# Minibinder substitutions against a PaaI family thioesterase

The target is a PaaI family thioesterase from an Alphaproteobacteria bacterium.

Target sequence: MTSEAPRFGMPGHFGIRITEATKDRLTGEMEAGERHLNAGGIVHGGALAAFGDDLGGALASLNAPKGFRTTTVESKTNIFRACTPGRLTGVAVPVHVGRRTIVLQTSIYRADGKLAAMMIQTQIVLPREPKQPTDEAGPERRHSG

Starting binder: SEEDEEIYEKMLDILEERLEQFEKKYKDKNPNAYYIMKLAVQEFENYIEDYGEEADPEDVIEYFEEIKEYLKKAQ

The predicted pose of the binder on its target:
Amino acid sequence: MTSEAPRFGMPGHFGIRITEATKDRLTGEMEAGERHLNAGGIVHGGALAAFGDDLGGALASLNAPKGFRTTTVESKTNIFRACTPGRLTGVAVPVHVGRRTIVLQTSIYRADGKLAAMMIQTQIVLPREPKQPTDEAGPERRHSG
Amino acid sequence: SEEDEEIYEKMLDILEERLEQFEKKYKDKNPNAYYIMKLAVQEFENYIEDYGEEADPEDVIEYFEEIKEYLKKAQ
């Protein structure tokens, strides 16, 4: 297996990699450099929030039932320490996995191992749209098939 | 467009079939790889569902081909 899955959009632009994944825990990393910094040369709080959101959202997606998807309805990031350029590591875990909501907690660590930030986010669980043309809304459908 | 979305659904079917093949043969041996591949396919599925009508087809093809190649190398 190649070492990196493709990432598009913000995760691609930010260089976010998912390194380990199970339904109970997901880890990722982001090498913070010039594109992630605020004017003062430290990692922007929004970049930390984006990193945590991506990892928590991915873990929520793994915990959604077949035929369902998730989207974030609420998130909060607490920032504890400034981050200089370097590798950031995120660890996401589920706090609650319900039929309608999934709550994730993501901890973000600096290269020296110290906790820099923590995010908690709530994902709503939504049914996916049907793939087949839906011109016939049969009740429960004709089954026996 | 509607025609484009039909093609995108076929693209998704291809990715899902390859993921199923990996699951059957290798998930127990390498669950980490399986779940990371599953996330890539789910991200594509979300993308076509949310933006398939509006997306530039060349961007969709590029996205699909990158995921397909990634899944191929994992097998």

All structures and binding outcomes here are computed predictions, untested by experiment.

## Leu12 to Ile, Tyr70 to Gln

Do these substitutions make the starting design a better or a worse binder?

Result: A worse binder, by prediction. Tyr70, in the binder's third helix, lies against the target's Glu4, Ala5 and Pro6, whereas Gln only grazes that loop. In the first helix, Ile12 loses leucine's faint contact with target Lys131. Losing the broad aromatic surface is the likelier cost.

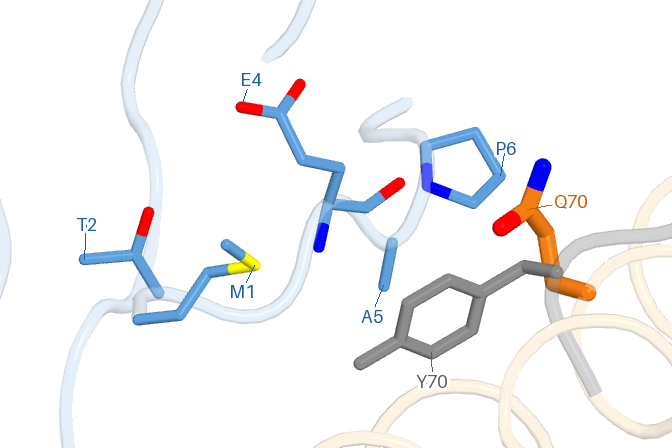
Binder Tyr70 to Gln beside target residues Met1, Thr2 and Glu4 to Pro6, with the old side chain gray, the new one orange and the target blue. Dashes in these pictures mark polar contacts in a single prediction; some don't hold up in repeat predictions, and the text doesn't count them.

## Glu43 to Lys, Lys73 to Phe

Does this pair improve affinity for the target?

Result: No, predicted affinity drops. Glu43, in the second helix, forms a salt bridge with target Arg7, despite lying near target Asp54. Lys shares the arginine's charge and makes no lasting contact, which probably explains the decline. Phe73, in the third helix, loses only a light touch on the target's N-terminus.

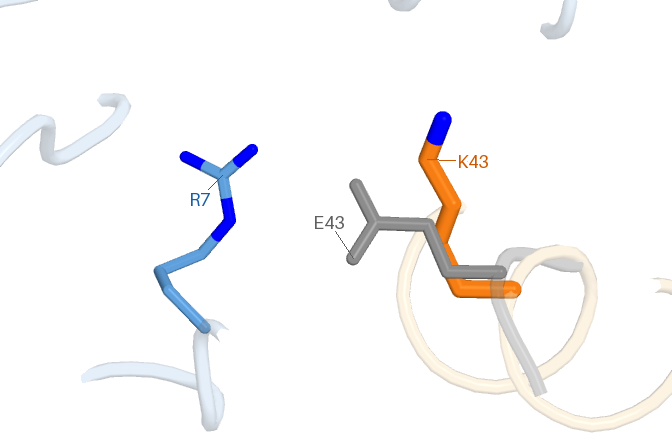
Binder Glu43 to Lys beside target Arg7.

## Asn30 to Asp, Asn32 to Thr, Tyr63 to Arg

How do these substitutions alter the interaction with the target?

Result: The modelled interaction is enhanced. Thr32, in the second helix, keeps asparagine's contact with target Glu20 and its hydrogen bond to the Ala21 backbone, but drops the bond to Thr19. In the third helix, Arg63 rests on target Phe8 as tyrosine did, and Ile67 joins it. Loop position 30 stays off the interface.

Binder Glu49 also escapes the like charge of target Glu129. That relief and the added packing may help, but no single substitution can be credited. This mutant becomes the running best.

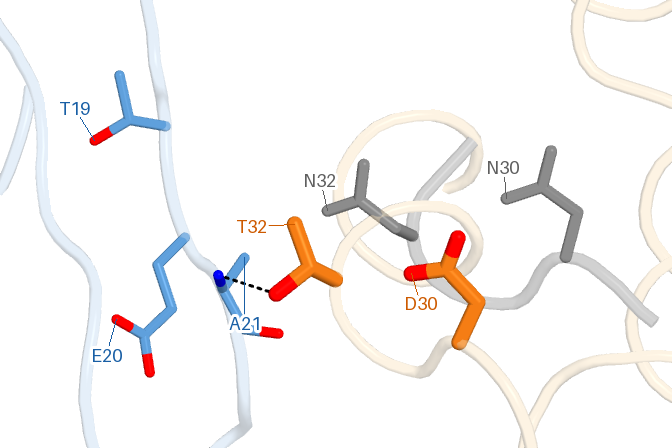
Binder Asn32 to Thr and Asn30 to Asp near target Thr19, Glu20 and Ala21.

## Glu45 to Ala, Glu54 to Asp

What happens to binding when the running best carries this pair?

Result: Binding is predicted to deteriorate. Glu45, in the second helix, lies along target Arg128 and pairs with its charge, while Ala hardly reaches it. Binder loop position 54 makes no contact either way. Binder Leu39 also loses target Leu62, so reduced packing at both sites may be responsible.

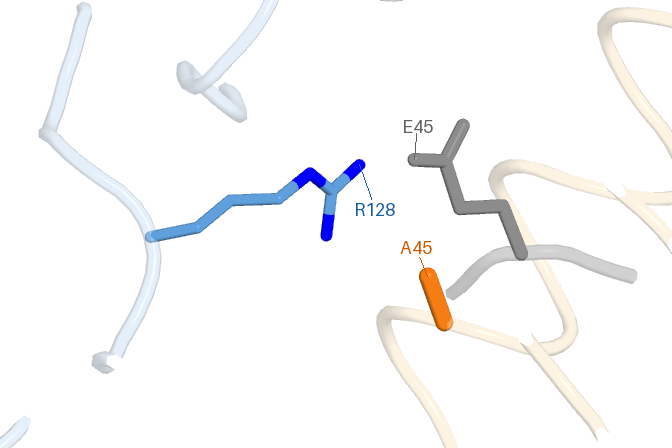
Binder Glu45 to Ala beside target Arg128.

## Asp50 to Glu, Arg63 to Trp

Is this mutant a better or a worse binder?

Result: A much worse binder, as modelled. Asp50, in the second helix, forms a salt bridge with target Arg69, which the longer Glu merely brushes. Binder Asn46 loses its packing against Arg69, and Glu49 its salt bridge to it. Trp63 still meets target Phe8. The Arg69 cluster seems to need precise geometry as well as charge, though tryptophan's bulk may contribute.

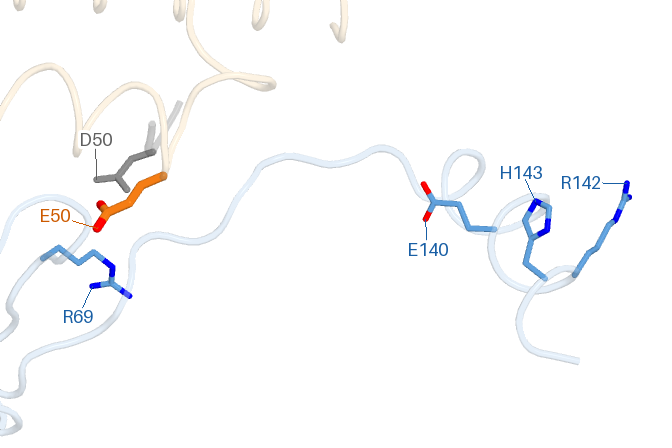
Binder Asp50 to Glu among target Arg69, Glu140, Arg142 and His143.

## Glu45 to Gln, Tyr51 to Asn

Do these substitutions improve affinity?

Result: No, predicted affinity is steady. Gln45 gives up the salt bridge but still lies along target Arg128. Position 51, also in the second helix, stays off the interface, and binder Gln42 loses packing with target Ser61. Compared with the alanine mutant, this suggests that reach matters more than charge at position 45. The running best is unchanged.

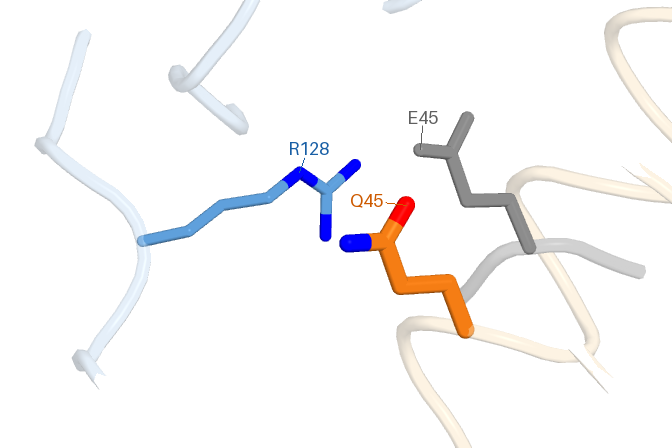
Binder Glu45 to Gln beside target Arg128.

## Glu43 to His, Arg63 to Phe, Tyr70 to Ser

How does this trio alter the interaction?

Result: The predicted interaction is greatly diminished. His43 loses the salt bridge to target Arg7. Ser70 trades tyrosine's broad loop contact for a hydrogen bond to target Ser3. Phe63 touches target Pro6 as well as Phe8, but binder Ile67 leaves Phe8 and the binder shifts position. The losses at 43 and 70 plausibly compound.

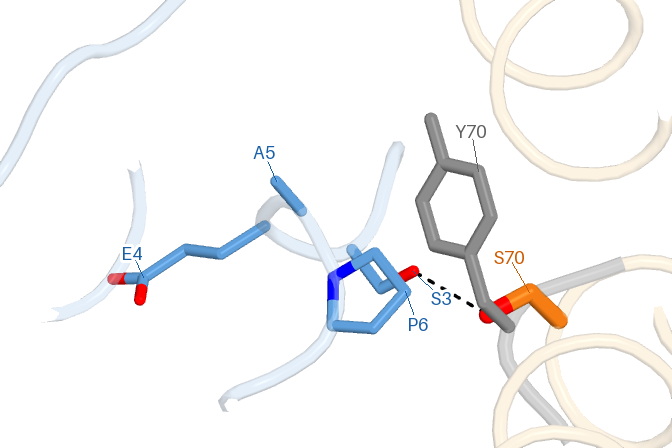
Binder Tyr70 to Ser beside target Ser3, Glu4, Ala5 and Pro6.

## Glu43 to Asp, Asn46 to Gly, Glu49 to Leu

What happens to binding with these second-helix substitutions?

Result: Binding is expected to deteriorate sharply. Asp43 keeps its charge but appears too short to hold target Arg7. Gly46 loses asparagine's contact with target Arg69 and its hydrogen bond to Arg128, and glycine also tends to weaken helices. Leu49 still touches Arg128 but cannot form glutamate's salt bridges to these arginines. Binder Asp50 lets go of Arg69 too, so much of the polar network disappears together.

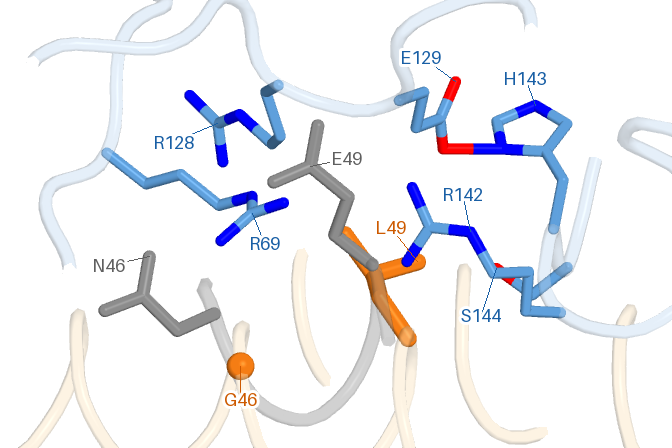
Binder Glu49 to Leu and Asn46 to Gly near target Arg69, Arg128, Glu129 and Arg142 to Ser144.

## Leu39 to Val, Asn46 to Phe

Does this pair make a better or a worse binder?

Result: A far worse binder, by prediction. Val39, in the second helix, keeps leucine's hydrophobic partners, target Ala58 and Leu62, and adds Ile18. Phe46 lies against target Arg69 and Arg128 but cannot make asparagine's hydrogen bond. The binder shifts, perhaps to accommodate the ring or the shorter valine.

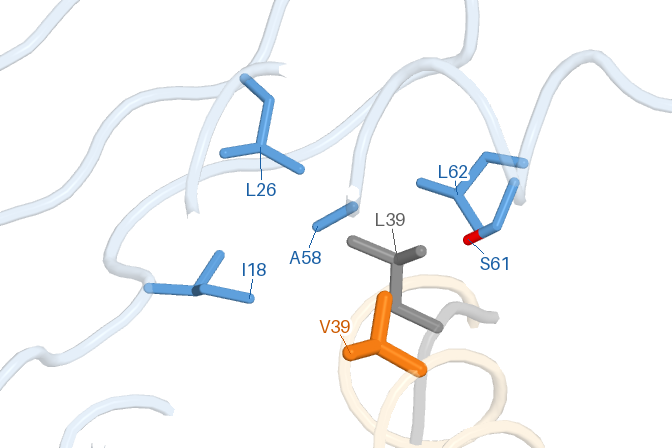
Binder Leu39 to Val among target Ile18, Leu26, Ala58, Ser61 and Leu62.

## Thr32 to Ser, Ala40 to Ser

Do these substitutions improve affinity?

Result: Yes, predicted affinity improves. Ser32 keeps the hydrogen bond to the target's Ala21 backbone, while binder Ile36 takes over the contact with target Glu20. Ser40, also in the second helix, brushes target Ala5 and Pro6, which alanine did not. Small hydroxyl side chains may fit more snugly here, though these modest changes do not reveal which matters. This mutant becomes the running best.

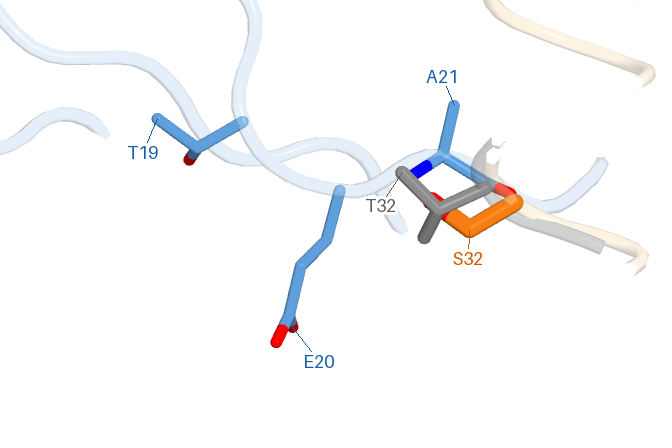
Binder Thr32 to Ser beside target Thr19, Glu20 and Ala21.

## Asn46 to Val, Arg63 to Ile

How does this pair alter the interaction?

Result: The computed interaction is diminished. Val46 still touches target Arg69 but, like Gly and Phe, lacks the hydrogen bond to Arg128. Ile63 maintains contact with target Phe8, and binder Asp50 loses target His143. The missing hydrogen bond is a plausible cause, although it is not tested alone.

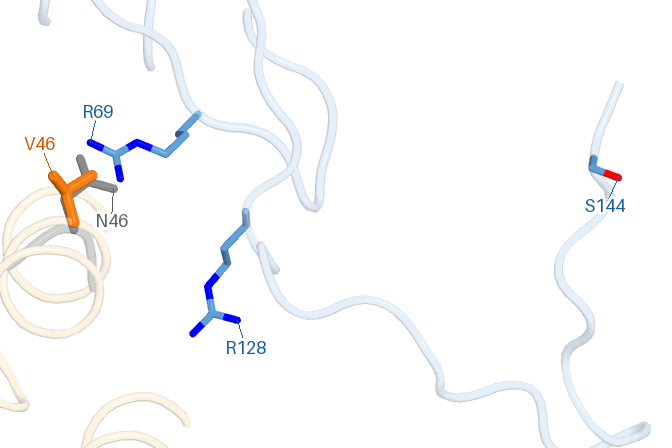
Binder Asn46 to Val near target Arg69, Arg128 and Ser144.

## Glu9 to Gln, Lys73 to Ala

What happens to binding when the binder carries these substitutions?

Result: Predicted binding stays level. Glu9, in the first helix, forms a salt bridge with target Lys131, which Gln only skims. Ala73 gives up a faint contact with target Ser3. Both interactions appear dispensable, so the running best stands.

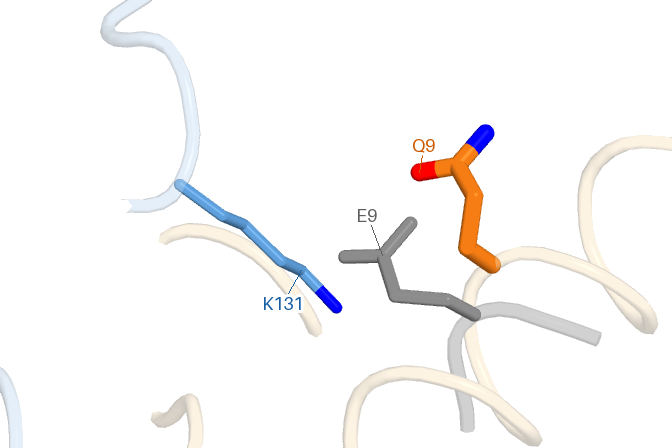
Binder Glu9 to Gln beside target Lys131.

## Glu9 to Gln, Gln21 to Lys, Tyr70 to Phe

Is this mutant a better or a worse binder?

Result: Neither; it is predicted to stay comparable. Phe70 covers target Ser3 through Pro6 just as tyrosine does, suggesting that the ring matters more than the hydroxyl. Gln9 rests against target Lys131 without a salt bridge, and first-helix position 21 remains off the interface.

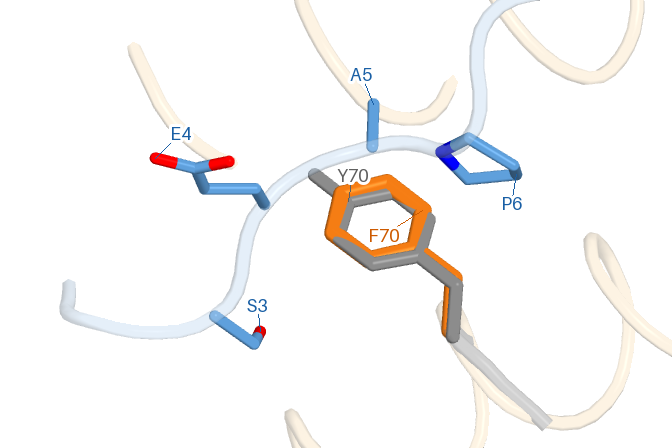
Binder Tyr70 to Phe beside target Ser3, Glu4, Ala5 and Pro6.

## Ala33 to Lys, Tyr51 to Asn, Glu66 to Ala

Does this trio improve affinity?

Result: No, modelled affinity is steady. Glu66, in the third helix, touches target Pro6 and Phe8, while Ala keeps only Pro6. Binder Arg63 and Ile67 still cover Phe8, which may cushion the loss. Second-helix positions 33 and 51 make no lasting contact before or after.

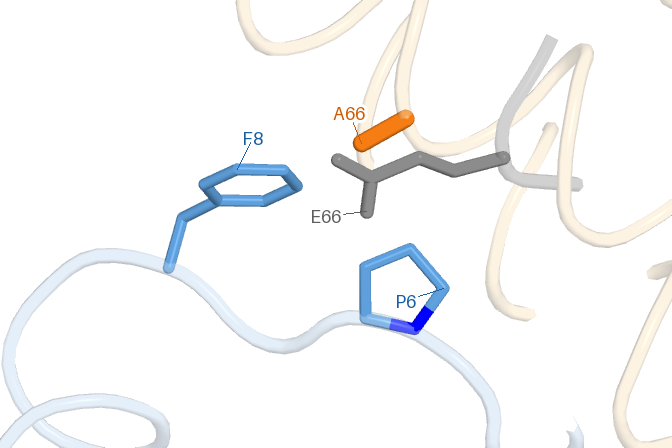
Binder Glu66 to Ala beside target Pro6 and Phe8.

## Glu45 to Gln, Tyr70 to Phe, Ala74 to Leu

How do these substitutions alter the interaction?

Result: The predicted interaction is essentially unaltered. Gln45 stays against target Arg128 without the charge pairing, and Phe70 holds target Glu4 through Pro6, though no longer Ser3. Leu74, near the binder's C-terminus, only grazes Ser3, apparently too lightly to matter.

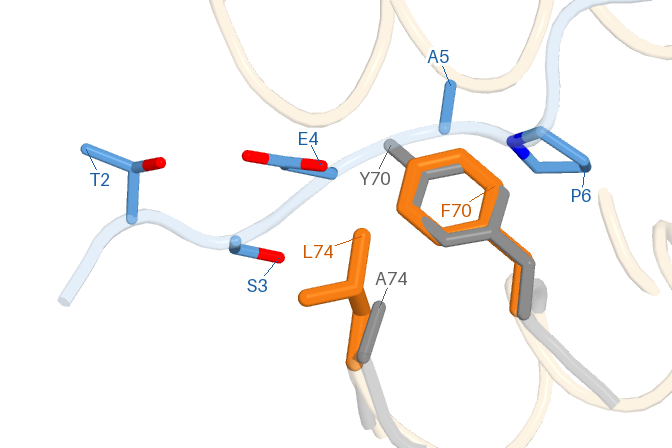
Binder Tyr70 to Phe and Ala74 to Leu beside target Thr2 through Pro6.

## Lys73 to Ala, Ala74 to Leu

What happens to binding with this pair?

Result: Binding is expected to stay level. A glancing contact with target Ser3 passes from binder position 73 to 74. Binder Ile36 loses target Glu20, and Asp50 loses His143, without evident cost. The end of the third helix seems to contribute little.

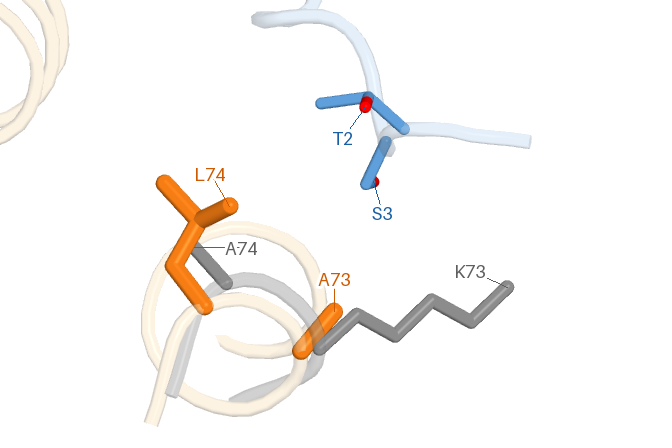
Binder Lys73 to Ala and Ala74 to Leu near target Thr2 and Ser3.

## Met11 to Gln, Arg18 to Glu, Glu45 to Gln

Does this trio make a better or a worse binder?

Result: Neither; predicted binding is comparable. First-helix positions 11 and 18 have no lasting target contact, so even a charge reversal appears tolerated. Gln45 again preserves the packing against target Arg128 without the salt bridge.

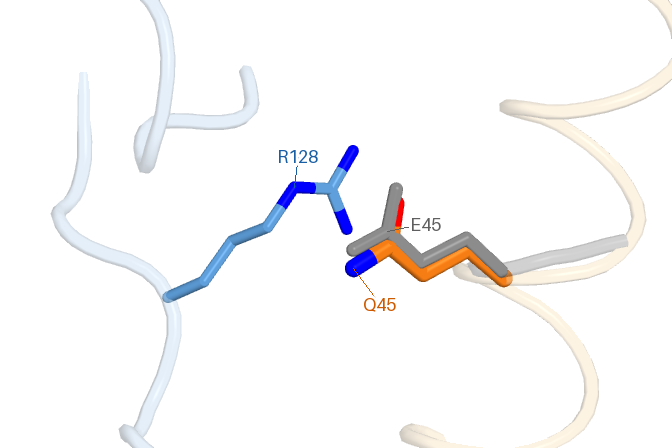
Binder Glu45 to Gln beside target Arg128.

## Glu45 to Gln, Tyr70 to Phe

Does this pair improve affinity?

Result: No, computed affinity is steady. Gln45 lies along target Arg128, and Phe70 covers target Ser3 through Pro6. Each keeps roughly the shape of the residue it replaces, which seems sufficient. The running best stays.

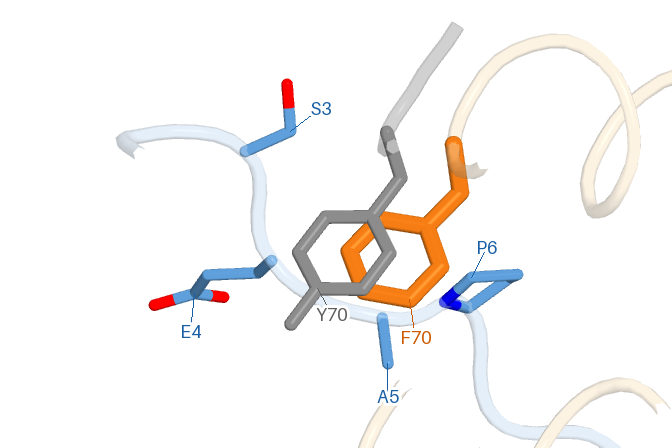
Binder Tyr70 to Phe beside target Ser3, Glu4, Ala5 and Pro6.

## What the target wants from a binder

The best design overall carries Asn30 to Asp, Asn32 to Ser, Ala40 to Ser and Tyr63 to Arg. It is predicted to bind better than the starting design, with a confidently modelled interface.

Final binder: SEEDEEIYEKMLDILEERLEQFEKKYKDKDPSAYYIMKLSVQEFENYIEDYGEEADPEDVIERFEEIKEYLKKAQ

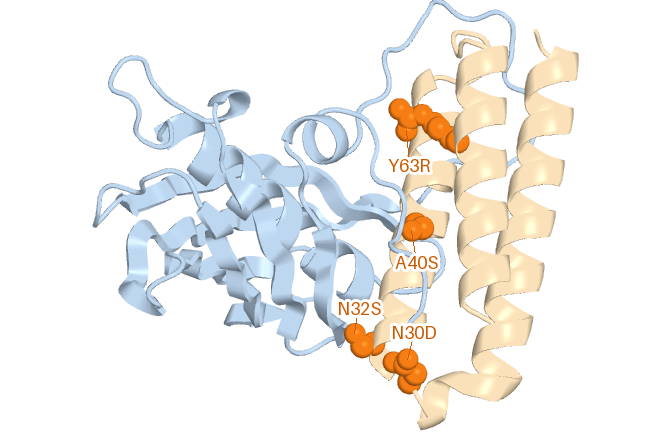
The final complex, with the target pale blue, the binder pale orange and side chains that differ from the start as orange spheres.

Every mutant combines substitutions, so individual preferences are inferences. The predictions favor a second helix that meets the target's arginines with accurately placed polar groups: Glu43 for Arg7, Asn46 and Glu49 for Arg69 and Arg128, and Asp50 for Arg69. Position 45 appears to need a long side chain, either Glu or Gln.

Earlier in that helix, binder Tyr35, Ile36 and Leu39 cover the target's hydrophobic Ile18, Ala58 and Leu62, and Gln42 hydrogen-bonds to Ser61, although only Leu39 among these is varied. A small hydroxyl residue at binder position 32 suits the target's Ala21 backbone.

In the third helix, the predictions favor Tyr or Phe at 70 against the target's N-terminal loop, with Arg63 and Ile67 against target Phe8. Binder positions 9, 66, 73 and 74 look tolerant.

The predictions argue against changing side-chain length or charge at 43, lengthening Asp50, removing the polar groups at 46 and 49, shrinking 45 to alanine, or losing the ring at 70.